How does a binder hold on to a surface that is part grease, part charge and part bare backbone? That is the problem posed by this site on V-type ATP synthase subunit F from a Candidatus Bathyarchaeota archaeon, where largely hydrophobic strands lie beside helices and loops carrying both nonpolar and charged side chains. Covering such a surface displaces water, so any polar group that gets buried needs a new partner.

The target sequence: MPGRIVVIADEETCTLFRLAGIGETYSVADPGEARRIVEQLEKGEDYILALVSERIASSMEGFEDLAVNLKMVTLIAFPDRRGAPTKATDTLREIVKRAIGFEVAV

The starting binder, a 125-residue nanobody: DVQLVESGGGSVQAGGSLRLSCAASGKTYIIQRMGWFRQAPGKEREGVAAGITRVGITYYADSVKGRFTVSLDNAENTVYLQMNSLKPEDTALYYCAAARIAILGSLLPEHYDYWGQGTQVTVSS

Structure prediction before any mutation:
Amino acid sequence: MPGRIVVIADEETCTLFRLAGIGETYSVADPGEARRIVEQLEKGEDYILALVSERIASSMEGFEDLAVNLKMVTLIAFPDRRGAPTKATDTLREIVKRAIGFEVAV
Amino acid sequence: DVQLVESGGGSVQAGGSLRLSCAASGKTYIIQRMGWFRQAPGKEREGVAAGITRVGITYYADSVKGRFTVSLDNAENTVYLQMNSLKPEDTALYYCAAARIAILGSLLPEHYDYWGQGTQVTVSS
């Protein structure tokens, strides 16, 4: 049912997600590159849960409009340094558990 | 352009249960996250629980984990908060909130764009 989880972030963050069990990561330097990746993923046949670092998401013009209009990709920003509570790591662990062992309902 | 209306508040004895509901209306298609906050007298507003509307990912404050369950009904644009094993310290004005951006794990008020008027929950000893 759900297809897969991908991460779009800087390389350091992507490495942390790979260590946590999420192997499909896209290391990007800028929001334009991130947008192109999202648009390419949208053309596929799988449902994608795309975790985008908040730094990249906040710098992407039109992020809200993009998120609303996607059918195959669900964009979820995650805190990487913008005052995120320490509970962000617990949240990442929960997402990894769901990606590996459980379906996510839409 | 989005309106949130809470219901279900009331008074219960400690150990009791309540279920809060929040219905969204207006341009509901822009909502990517809905959640619950509370504010007790003399305290800052704090996040309680939230969920991402497109997927079944939910988050809880440590103080309510295992006791509260947030759920979303996307067809009805409604979020629920089931509160079990209520304690006097859960007494507060509970607010529904919604956001245009799905942000993982955030229970910070500044990450939410729309707010309801609140519904009172009172838990007596």
């Amino acid at each position: 049912m759900p297809g897969r989880i991908v991460v779009i972030a800087d390389e350091e963050t992507c490495t942390l997600f790979r260590l946590a069990g999420i192997g499909e990561t896209y290391s990007v330097a800028d929001p334009g590159e991130a947008r192109r990746i999202v648009e390419q993923l949208e053309k596929g046949e799988d449902y994608i849960l795309a975790l985008v670092s908040e730094r990249i998401a906040s710098s992407m013009e039109g992020f809200e409009d993009l998120a609303v209009n996607l059918k195959m990709v669900t964009l979820i920003a995650f805190p990487d340094r913008r005052g995120a509570p320490t509970k962000a790591t617990d949240t990442l662990r929960e997402i990894v558990k769901r990606a590996i062992g459980f379906e996510v309902a839409v | 352009d989005v309106q949130l209306v809470e219901s279900g508040g009331g008074s219960v004895q400690a150990g009791g249960s309540l279920r809060l509901s929040c219905a969204a209306s207006g341009k509901t298609y822009i909502i990517q996250r809905m959640g619950w906050f509370r504010q007790a007298p003399g305290k800052e507003r704090e996040g309680v629980a939230a969920g991402i509307t497109r997927v079944g990912i939910t988050y809880y404050a440590d103080s309510v984990k295992g006791r509260f369950t947030v759920s979303l009904d996307n067809a009805e644009n409604t979020v629920y908060l089931q509160m079990n094993s209520l304690k006097p310290e859960d007494t507060a004005l509970y607010y529904c909130a919604a956001a245009r951006i799905a942000i993982l794990g955030s229970l910070l008020p500044e990450h939410y764009d729309y707010w309801g008027q609140g519904t009172q929950v009172t838990v007596s000893s």

Every structure and every change in binding described here comes from computation, and none from a laboratory measurement. Residues are numbered sequentially along each chain, not by an antibody scheme.

In the starting model, the nanobody's CDR3 loop forms backbone hydrogen bonds with a target strand at Ala77. CDR2 reaches target residues including Leu49, Thr74 and Ile76, while CDR1 rests on Val68. Each candidate is made from the template, meaning the best design so far, and is compared with it.

The first candidate carries I103Y, and predicted affinity increases. The original isoleucine in CDR3 only grazes the target's Ala77, whereas tyrosine lies against both Ala77 and Glu54. The longer, flatter side chain probably covers surface that isoleucine cannot reach. This candidate becomes the template.

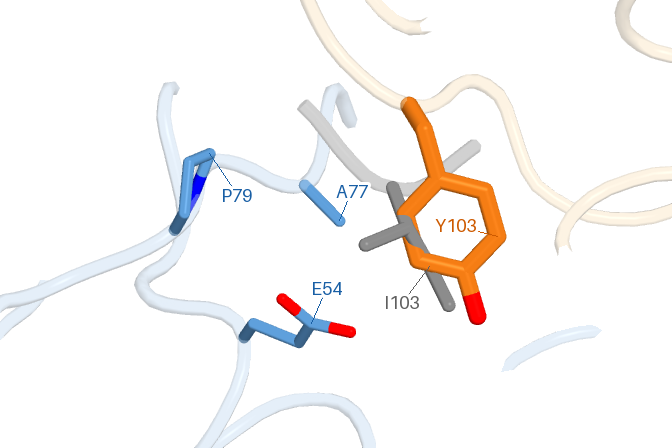
The I103Y site, with the old side chain in gray, the new one in orange, and target residues Glu54, Ala77 and Pro79 in blue. These views use one predicted model apiece and draw its polar contacts as dashes; the text follows the consensus of the predictions, so the two can differ.

In CDR2, I52V is computed to be strongly unfavorable. The binder's Ile52 rests on the target's Ile76, and with valine the complex has no reliably predicted arrangement. Valine is only one carbon smaller, so the result suggests a hydrophobic fit with little slack. Ile52 stays.

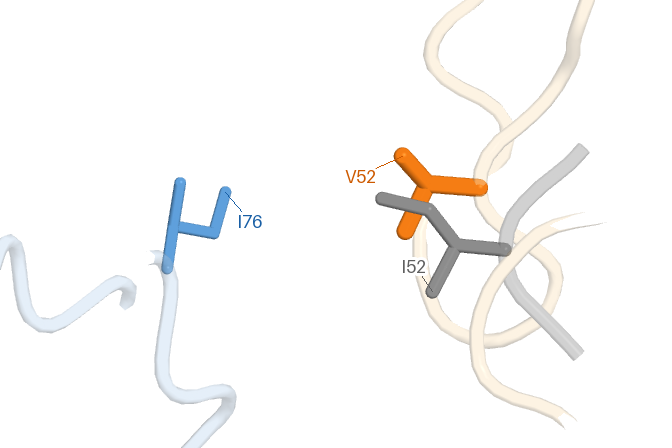
I52V beside the target's Ile76.

The CDR3 mutation A102Y is predicted to be very harmful. The binder's Ala102 sits against target Ile76 while its backbone hydrogen-bonds to that of Ala77. The tyrosine version cannot be placed on the target with confidence. Paired backbones must come close together, and a large ring here plausibly holds them apart.

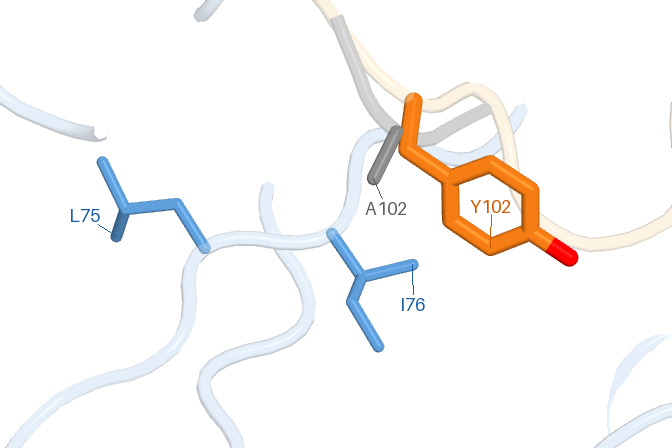
A102Y laid onto the template's pose, with target residues Leu75 and Ile76.

With Y103V, predicted affinity decreases sharply. Tyrosine's contacts with the target's Glu54 and Ala77 give way to a glancing touch on Ala77. Valine, like the original isoleucine, branches close to the backbone and seems too short to span this part of the interface. The template keeps Tyr103.

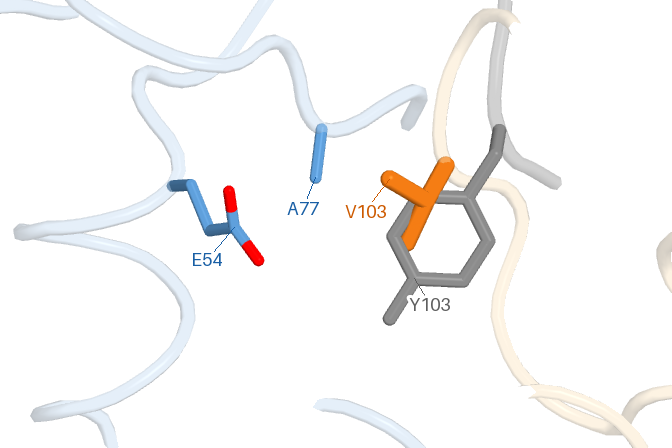
Y103V with the target's Glu54 and Ala77.

R100K exchanges one positive CDR3 side chain for another and is predicted to be neutral. In the template, arginine lies along the target's Glu64. Lysine does the same and forms a salt bridge to it, as arginine does in the starting model. Either long, positive residue appears to suit this acidic neighbor, and Arg100 is retained.

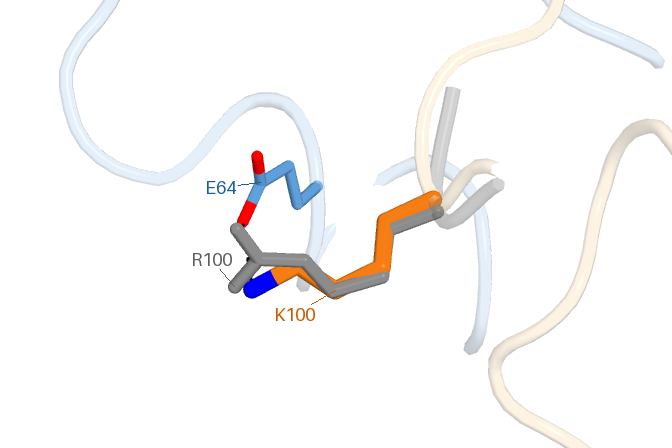
R100K next to the target's Glu64.

The candidate combining R54K and Y103I is far inferior by the score. Like arginine, lysine at binder position 54 in CDR2 hydrogen-bonds to the backbone of target Ala67 and Leu70 and touches Thr74. Isoleucine at 103 keeps contact with target Ala77 but gives up Glu54. Undoing the earlier tyrosine gain probably explains part of the drop. Lysine may add a cost, although its contacts do not show one and it is not tested alone.

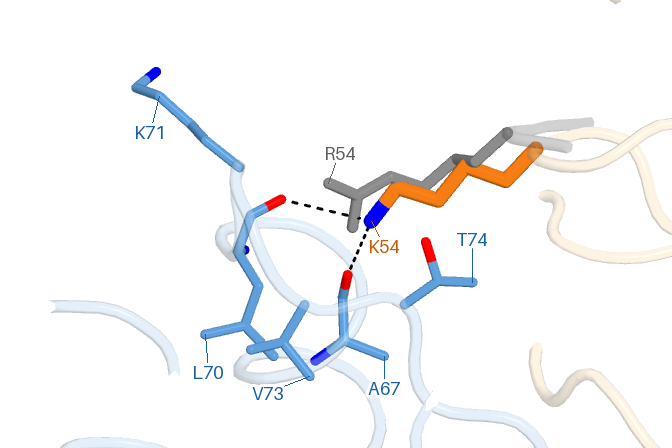
R54K among target residues Ala67, Leu70, Lys71, Val73 and Thr74.

On its own, R54N is predicted to be highly deleterious. The binder's Arg54 reaches the target backbone at Ala67 and Leu70, where a helix gives way to a loop, while the asparagine variant yields no trustworthy complex. Helix ends often expose carbonyl oxygens that welcome a positive hydrogen-bond donor. Asparagine can donate too, but it likely lacks the necessary reach and charge.

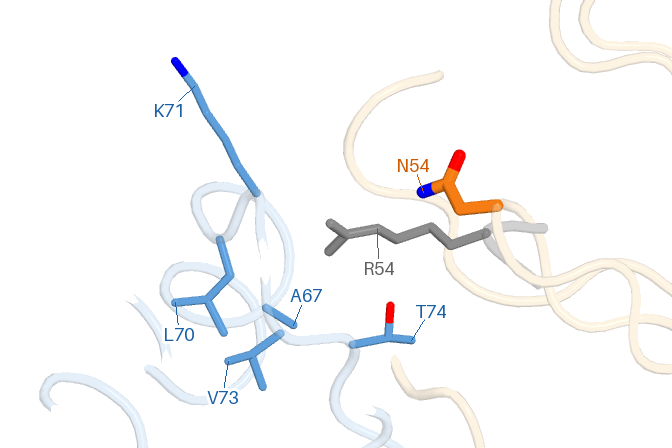
R54N superimposed on the template's pose, near target residues Ala67, Leu70 and Thr74.

Pairing I101V with Y103I is computed to be unfavorable. Valine at CDR3 position 101 preserves isoleucine's contacts with the target's Phe63 and Glu64. Position 103 again loses target Glu54, and elsewhere the binder's Tyr59 comes away from target Arg98. The return to Ile103 could account for the decline by itself, so this candidate says little against valine. Neither mutation is kept.

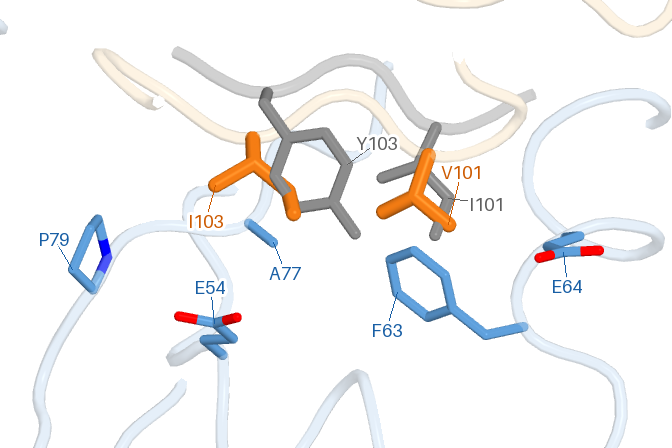
I101V and Y103I with target residues Glu54, Phe63, Glu64, Ala77 and Pro79.

L104Y, further along CDR3, is predicted to be harmful. Leucine nestles among the target's Ile76, Phe78, Ile95 and Ala99, a nonpolar patch formed by a strand and a helix. Tyrosine maintains the backbone hydrogen bonding to target Ala77 but trades that whole patch for contact with Arg98. Its rigid, polar-tipped ring apparently fits poorly where leucine sits, and Leu104 remains.

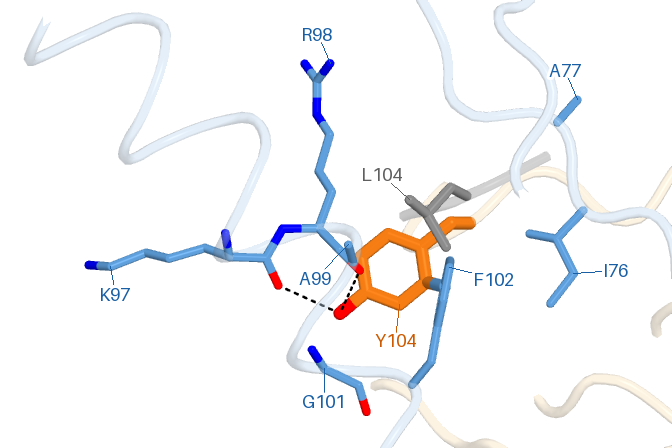
L104Y with nearby target residues including Ile76, Ala77, Arg98 and Ala99.

In CDR1, I30W leaves predicted affinity essentially unchanged. Isoleucine just brushes the target's Val68, while tryptophan spreads over Glu64, Asp65 and Val68. Extra contact does not guarantee a gain: perhaps shielding acidic groups from water offsets what the ring contributes. The template keeps Ile30.

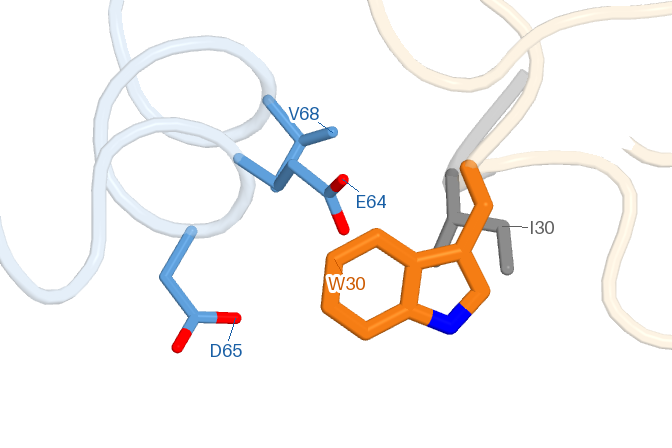
I30W alongside the target's Glu64, Asp65 and Val68.

The A102F candidate is computed to be very unfavorable. Alanine's close approach to target Ile76 and Ala77 is replaced by a complex too uncertain to interpret. Phenylalanine lacks tyrosine's hydroxyl yet also fares badly, which points to the bulk of the ring as the shared problem.

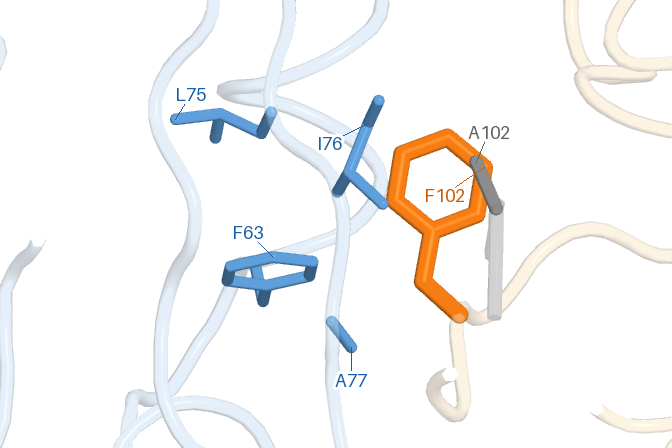
A102F placed on the template's pose, with target residues Phe63, Leu75, Ile76 and Ala77.

When I30D is introduced, predicted affinity decreases. Aspartate, like isoleucine, hardly meets the target's Val68, and the binder's Arg100 even gains a salt bridge to target Asp65. These contacts do not explain the loss. One possibility is that a negative charge is unwelcome near the target's Glu64 and Asp65, where uncharged isoleucine and tryptophan are both tolerated.

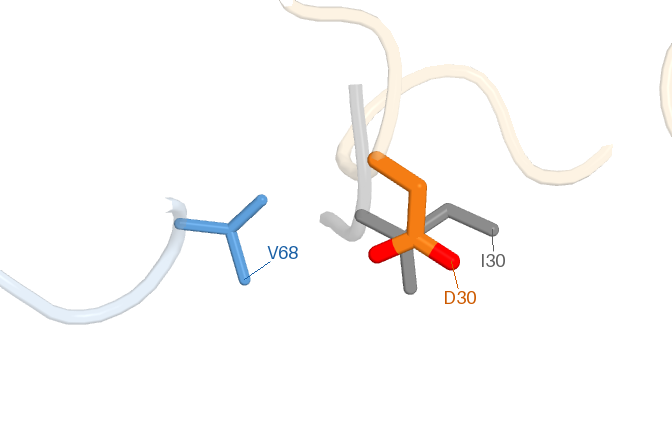
I30D near the target's Val68.

Together, R54S and L104P are predicted to be severely deleterious. No dependable binding geometry emerges to compare with the template, where Arg54 bonds to the target backbone and Leu104 fills the nonpolar patch. Serine is much shorter than arginine, and proline has no backbone NH to offer a neighboring strand. Either mutation could be responsible, and their effects cannot be separated here.

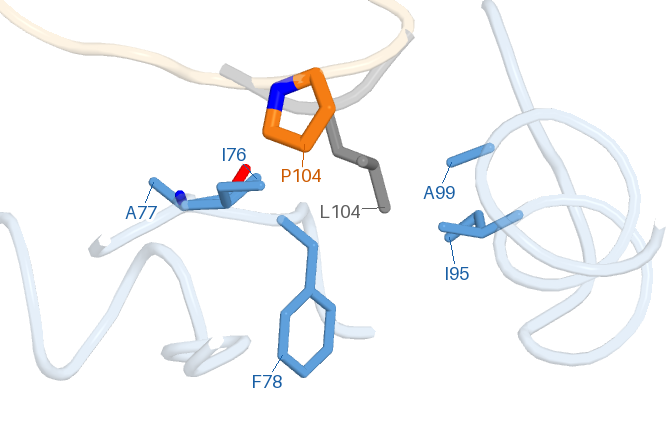
L104P overlaid on the template's pose, with target residues Ile76, Ala77, Phe78, Ile95 and Ala99.

Another pair, R54G and Y103D, is far inferior to the template by the score. Once more, the model cannot settle how the proteins meet. Glycine removes the side chain that reaches target Ala67 and Leu70, while aspartate puts a negative charge where tyrosine meets the target's acidic Glu54. Both are plausible liabilities, though their shares of the loss are unknown.

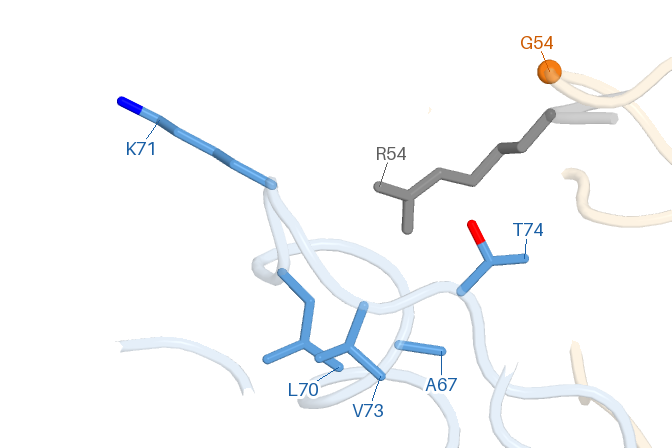
R54G mapped onto the template's pose, near target residues Ala67, Leu70 and Thr74.

H111R, late in CDR3, is predicted to be beneficial. Histidine scarcely reaches the target's Glu54, but arginine forms a salt bridge with it. Arginine is longer and stays positively charged at neutral pH, which probably makes it the better partner for this carboxylate. The template now carries both Tyr103 and Arg111.

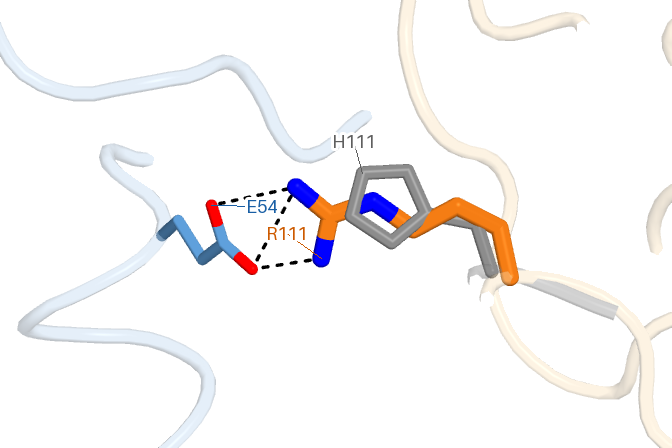
H111R with the target's Glu54.

Back in CDR1, Y29F is predicted to be harmless, with no clear gain. Both rings lean on the target's Val68, suggesting that the tyrosine hydroxyl contributes little there. The template is unchanged.

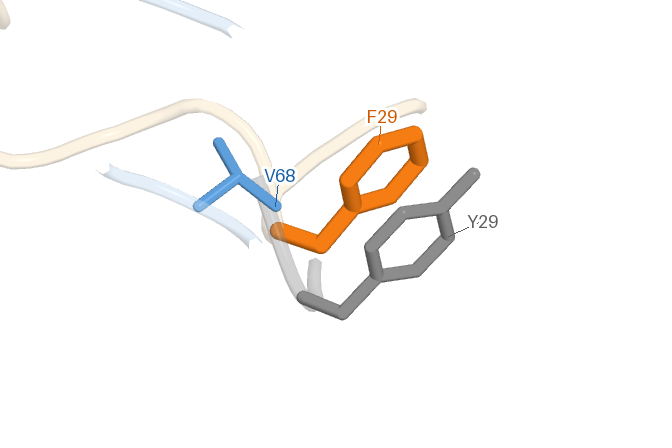
Y29F beside the target's Val68.

Combining Y29F with the CDR3 mutation L107N is computed to be strongly favorable. Phe29 still rests on target Val68, and neither leucine nor asparagine at 107 makes lasting contact with the target. The differences appear elsewhere: the binder's Ile57 gains contact with target Ala99, and its Tyr103 leaves target Glu54 while picking up Phe78 and Pro79.

Because Y29F alone is neutral on the same template, the gain appears to depend on L107N, either by itself or together with Phe29. Asparagine may favor a loop shape that seats the other residues better, but no direct contact establishes that explanation. Both mutations are carried forward.

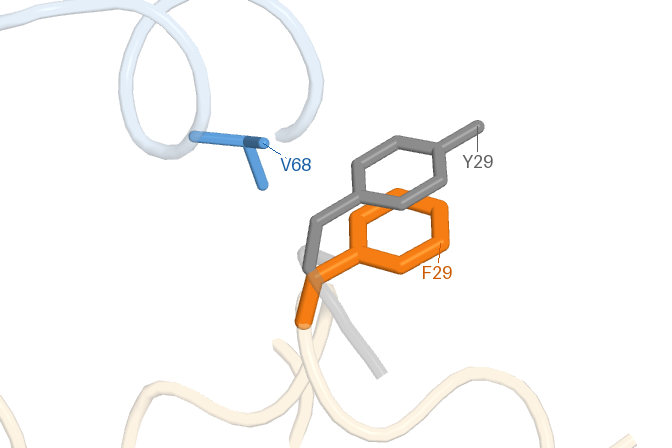
The Y29F site in the double mutant, with the target's Val68.

That candidate is the best design overall. It carries Y29F, I103Y, L107N and H111R, is far superior to the starting nanobody by the score, and has a confidently predicted interface.

Its sequence: DVQLVESGGGSVQAGGSLRLSCAASGKTFIIQRMGWFRQAPGKEREGVAAGITRVGITYYADSVKGRFTVSLDNAENTVYLQMNSLKPEDTALYYCAAARIAYLGSNLPERYDYWGQGTQVTVSS

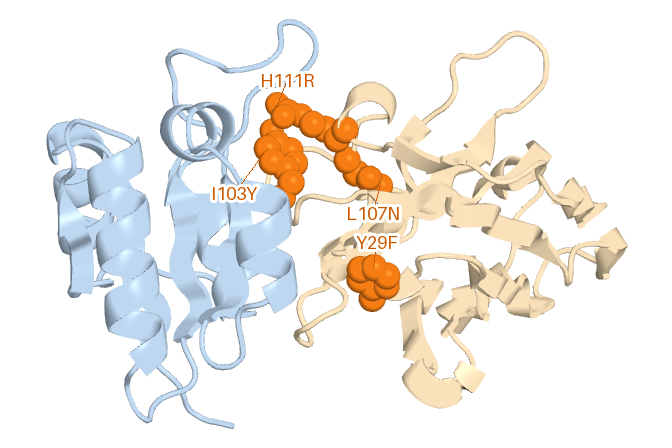
The whole final complex, with the target in pale blue, the binder in pale orange, and the side chains changed by Y29F, I103Y, L107N and H111R as orange spheres.

For this target, the predictions favor a CDR3 that lies close along the strand at Ala77, held by backbone hydrogen bonds from binder positions 102 and 104. Among the residues tried, that stretch does best with a small alanine at 102, a broad tyrosine at 103 covering target Ala77 through Pro79, and a leucine at 104 meeting target Ile76, Ile95 and Ala99. The binder's Ile101 extends the contact to target Phe63. In CDR2, the predictions favor isoleucine at 52 and a long, positive arginine at 54 that bonds to the target backbone, with Val55 and Ile57 covering target Leu49.

Around that core, the modelled interface prefers positive partners for the target's acids: arginine or lysine at binder position 100 for Glu64, and arginine at 111 for Glu54. Binder position 29 accepts tyrosine or phenylalanine, and asparagine is favored at 107 alongside Phe29, despite having no steady target contact. The changes to avoid in the binder, by these predictions, are aromatic bulk at 102, tyrosine at 104, shorter side chains at 52, 54 or 103, and a negative charge at 30.